Biochemist: The target is a DinB family protein from Bacteroidota: MNNHEKWMQVISQVSEQVEELFGTADDLSLNIKPAPDRWSVAQVLEHLILINESYIPVIRTVRNGQWKPGWLGSRPFMTRFWYRTIYSSIHPDNRKKNKTRPIWEPSASSIEPGIVNRFLQQQEDFKRWITEAQDLVEQNVIIHSPAGKFITYTVGGAIDIMTQHELRHLIQAKETWQEVQSQS

The starting minibinder is: FFDIFDDHSGSSSSSSSALSLIIKLLRKIKKSGNPDDYENLEILKEILKNADDDIFEAFLRDMEEDLQ

Structural biologist: Every structure and every effect on binding here is computed rather than measured.

Biochemist: Consider N40->K + I55->A in the binder. Does it raise, lower or preserve binding?

Structural biologist: Lowers it sharply, by prediction. Binder N40 in helix 3 rests on target F150, and I55 in helix 4 on target F81. The mutant has no reliable placement, and neither substitution can be singled out.

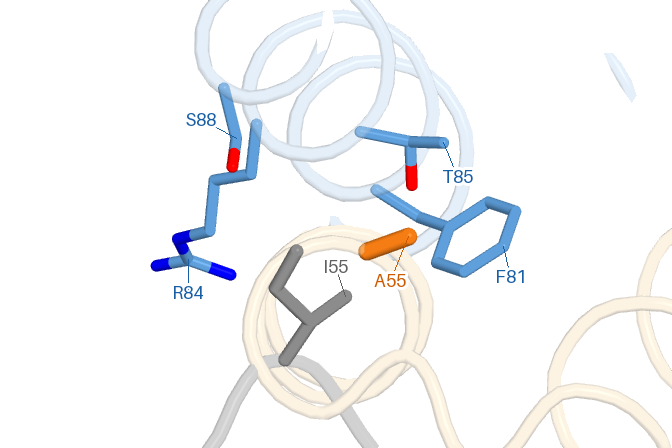
I55->A overlaid on the baseline pose near target F81, R84, T85 and S88, with the old side chain gray, the new orange and the target blue. Throughout, dashed lines are the polar contacts of just the one model drawn; the text goes by what most predictions agree on, which may be fewer bonds.

Biochemist: Would I29->K bind more weakly than the baseline, the best design so far, or more strongly?

Structural biologist: More weakly, the model says. Both side chains reach from helix 2 to target W71, but charged lysine probably suits that ring less than isoleucine. Binder K28 also loses W71, although I22 and L26 gain contacts.

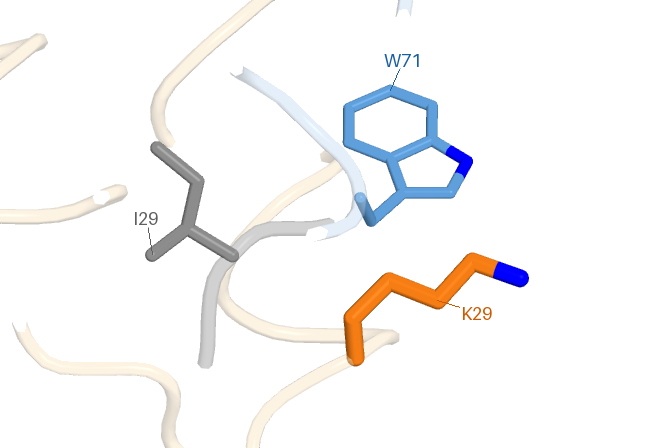
I29->K beside target W71, with the old binder overlaid.

Biochemist: Does K28->Q + D37->M bind less well?

Structural biologist: No, about as well, by prediction. Glutamine keeps position 28 against target W71. Methionine only grazes target L72, giving up aspartate's hydrogen bond to its backbone and its contact with W71. A new salt bridge from binder D66 to target R75 may compensate.

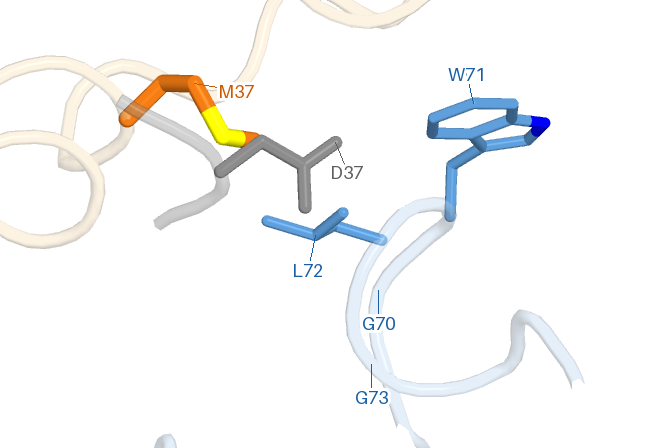
D37->M near target W71 and L72.

Biochemist: Consider L44->F. What happens to binding?

Structural biologist: It is predicted to hold steady. Leucine in helix 3 already lies against target M78 and F81. Phenylalanine adds W82, so this greasy patch seems to accept a ring without rewarding it.

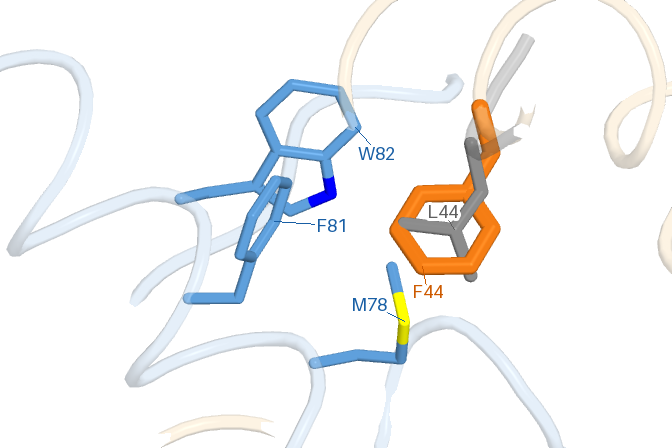
L44->F among target M78, F81 and W82.

Biochemist: Would A58->F + D66->G be weaker or stronger?

Structural biologist: Much weaker, the prediction says, with no dependable pose. In helix 4, A58 meets target R84, while D66 lies on target P76 and F77. The ring could crowd the interface, or glycine could loosen the helix; this pair cannot tell us which.

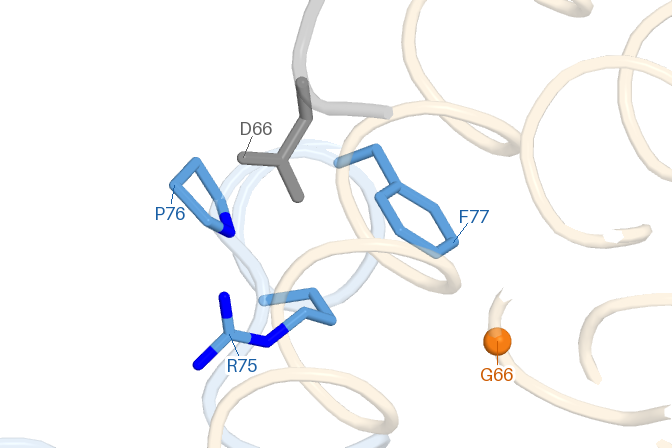
D66->G overlaid on the baseline pose near target R75, P76 and F77.

Biochemist: Does N40->Q bind less well than the baseline?

Structural biologist: No, it is predicted to bind better, and becomes the baseline. Asparagine touches only target F150. Glutamine, one carbon longer, also meets L72 and hydrogen bonds to T152 and the backbones of G73 and F150, so reach probably matters. Binder D36 and E39 now join in on F150, and I43 on W82.

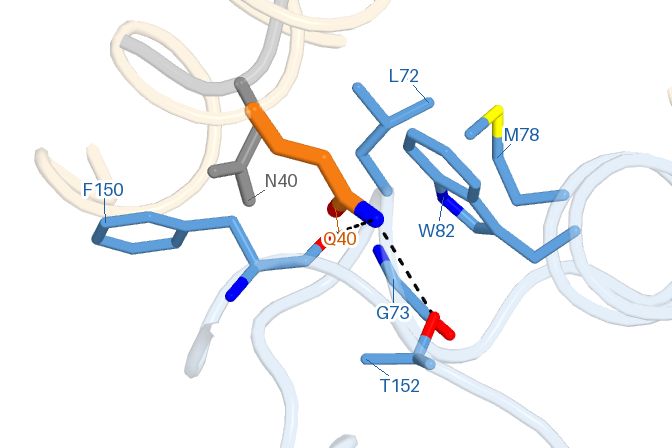
N40->Q among target L72, G73, F150 and T152.

Biochemist: Consider Q40->K + I55->T. Does it raise, lower or preserve binding?

Structural biologist: Lowers it greatly in the model. The binder shifts, and lysine holds none of glutamine's contacts, perhaps because it cannot accept hydrogen bonds as an amide does. Threonine still touches target F81 but is smaller and more polar than isoleucine, so either could be responsible.

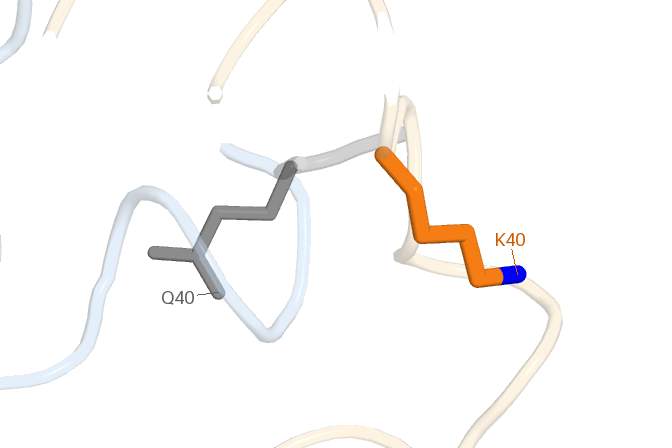
Q40->K with the old binder overlaid and no target residue close enough to draw.

Biochemist: Would K28->A + L48->A be weaker or stronger?

Structural biologist: Probably neither; the predictions are roughly equal. Alanine at 28 still reaches target W71, while alanine at 48 keeps little of leucine's contact with target F81. Neither long side chain seems essential.

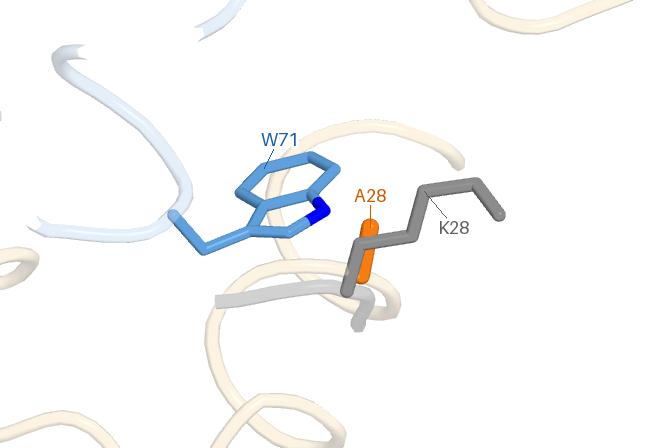
K28->A beside target W71.

Biochemist: Does D66->R bind less well?

Structural biologist: Yes, far less well by prediction, and no trustworthy pose emerges. Aspartate lies on target P76 and F77, near R75 and R80. A positive charge there is plausibly repelled, and the glycine mutant also lacks this acid.

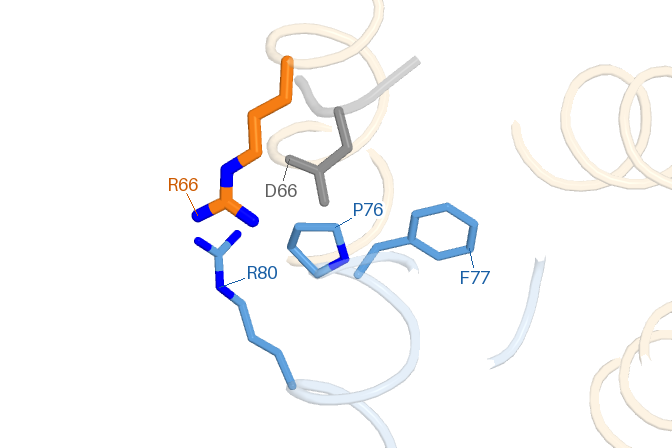
D66->R overlaid on the baseline pose near target P76, F77 and R80.

Biochemist: Consider D37->Y. Which way does binding go?

Structural biologist: Down, in the model. Position 37 keeps its hydrogen bonds to the backbones of target W71 and L72 but stops packing against W71. Binder S32 loses W71 too, and D36 and E39 lose F150. Since methionine is tolerated alongside K28->Q, I suspect the rigid ring more than the missing charge.

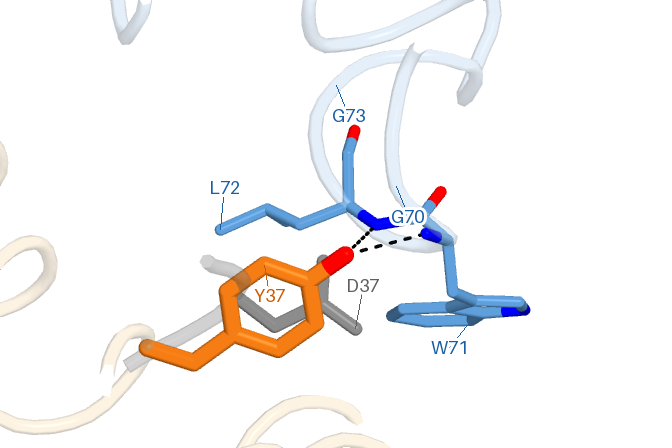
D37->Y near target W71 and L72.

Biochemist: Would S32->R + I47->G be weaker or stronger?

Structural biologist: Stronger, the model says, and both substitutions enter the baseline. Arginine in helix 2 keeps serine's contact with target W71 and could cover the ring better. Glycine in helix 3 gives up most of isoleucine's contact with target F81 and W82, perhaps letting the binder settle differently. Binder Q40 gains target G73, I55 gains R84, and D66 pairs with R75, while I29 leaves W71. Neither substitution can take the credit alone.

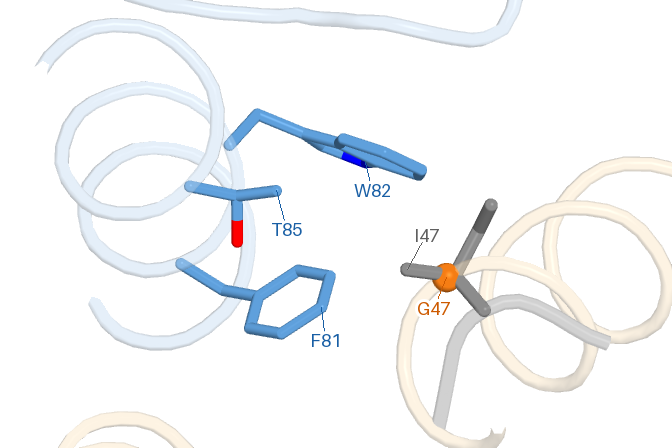
I47->G near target F81, W82 and T85.

Biochemist: Does D62->N bind less well than that baseline?

Structural biologist: Yes, the predicted loss is large, leaving no credible pose. Aspartate in helix 4 rests on target F77 and forms salt bridges with R80 and R84. Asparagine is similar in shape but neutral, so the charge appears crucial.

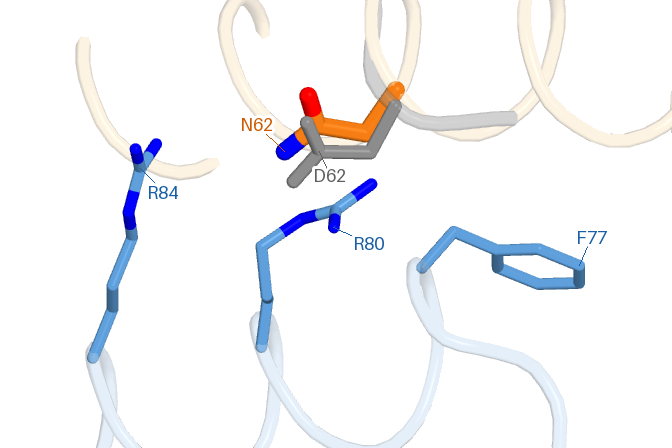
D62->N near target F77, R80 and R84.

Biochemist: Consider L41->Y + I55->W. Does it raise, lower or preserve binding?

Structural biologist: Lowers it steeply, by prediction. Position 41 in helix 3 only brushes target L72 either way. Tryptophan leaves target F81, which isoleucine contacts, and lies on R84, T85 and S88, while binder A58 loses R84. Its bulk is a plausible cause, though tyrosine may contribute.

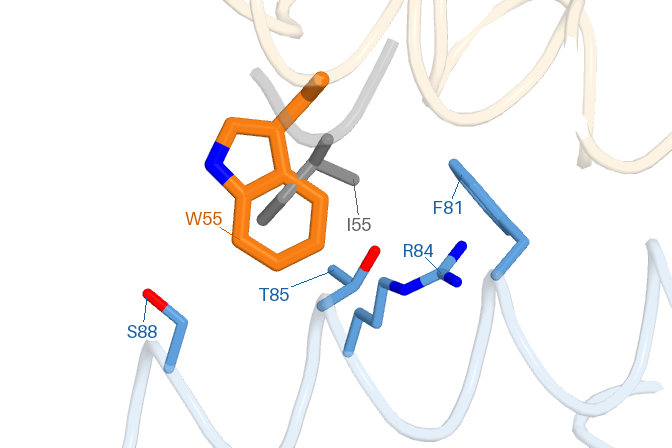
I55->W near target F81, R84, T85 and S88.

Biochemist: Would K30->E + L44->F be weaker or stronger?

Structural biologist: Neither; they are computed to be about level. Position 30 in helix 2 has no lasting target contact with either charge. Phenylalanine adds target F77 to M78 and F81, but binder F59 loses F81, L67 loses F77, and D66 loses its salt bridge to R75.

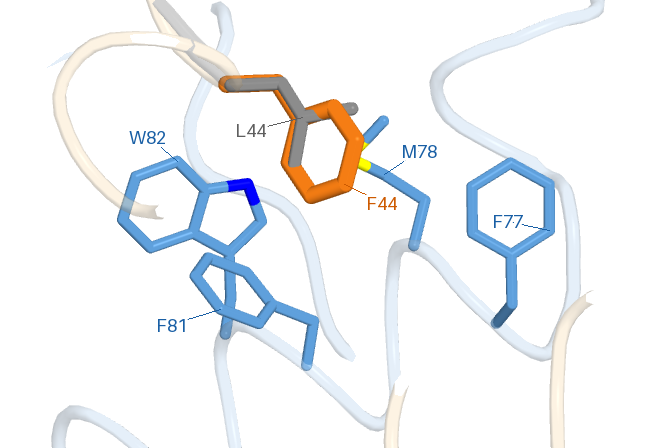
L44->F, in the double mutant, among target F77, M78, F81 and W82.

Biochemist: Does L44->F alone bind less well than the present baseline?

Structural biologist: No, just as well in the model. The same contacts come and go, suggesting that the ring trades one interaction for another and the charge at 30 matters little.

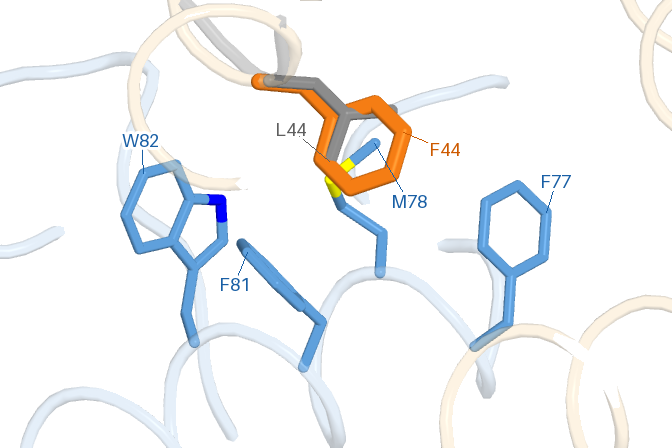
L44->F alone among target F77, M78, F81 and W82.

Biochemist: Consider L44->I + F59->M. What happens to binding?

Structural biologist: It is predicted to fall. Isoleucine keeps target M78 and F81 and adds W82. Methionine in helix 4 keeps F81 but loses F77, as does binder L67, and the D66 salt bridge goes. The missing ring may be the cost, but isoleucine's branched shape could also matter.

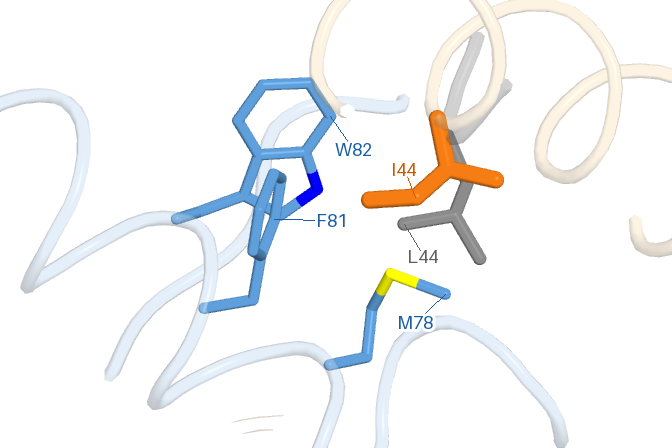
L44->I among target M78, F81 and W82.

Biochemist: Would L41->F be weaker or stronger?

Structural biologist: Probably neither; predicted binding is much the same. Like leucine, phenylalanine only skims target L72. A ring seems acceptable here, which points toward I55->W in the earlier pair without proving it.

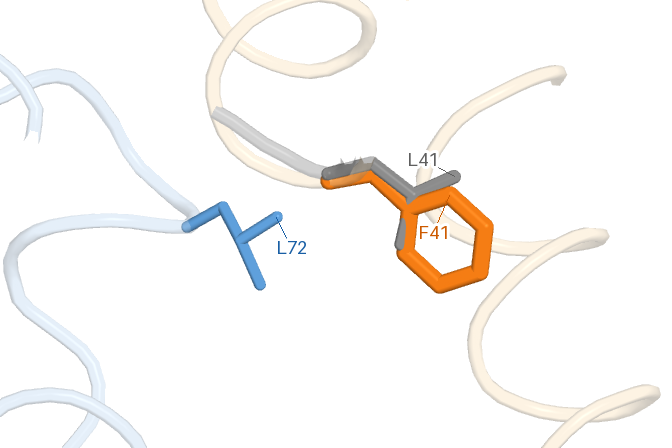
L41->F beside target L72.

Biochemist: Which design comes out best overall?

Structural biologist: The one carrying S32->R + N40->Q + I47->G, predicted to bind far better than the starting design, with a confidently modelled interface.

Its sequence is: FFDIFDDHSGSSSSSSSALSLIIKLLRKIKKRGNPDDYEQLEILKEGLKNADDDIFEAFLRDMEEDLQ

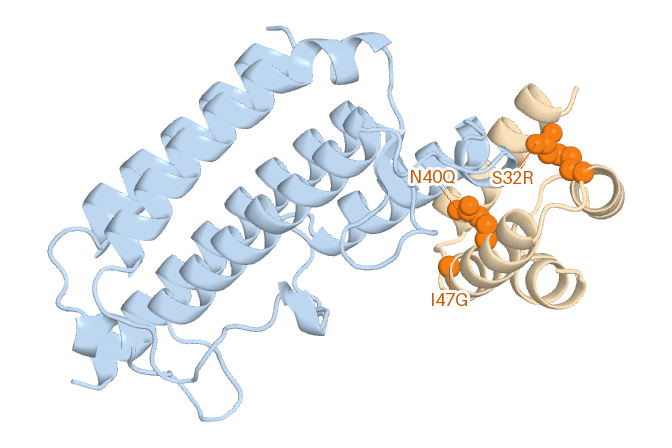
The final complex, with the target pale blue, the binder pale orange and the substituted side chains as orange spheres.

Biochemist: What does this target want from a binder?

Structural biologist: The predictions favor hydrophobic cover for its aromatic residues, anchored by acids and an amide. Binder position 62 needs a negative charge for target R80 and R84, and aspartate suits 66, near target R75. Glutamine at 40 bridges target L72, G73 and F150, hydrogen bonding to the backbone.

Leucine or phenylalanine suits binder 44, over target M78 and F81. Keep I55 and F59 against target F81, though that evidence comes only from paired substitutions, as does the case for R32 with G47. Binder positions 28, 30, 41 and 48 appear more forgiving.

The predictions argue against neutralizing D62, reversing the charge at 66, or placing lysine at 29 or tyrosine at 37. Lysine at 40, and phenylalanine at 58 with glycine at 66, are also best avoided, though they appear only in pairs.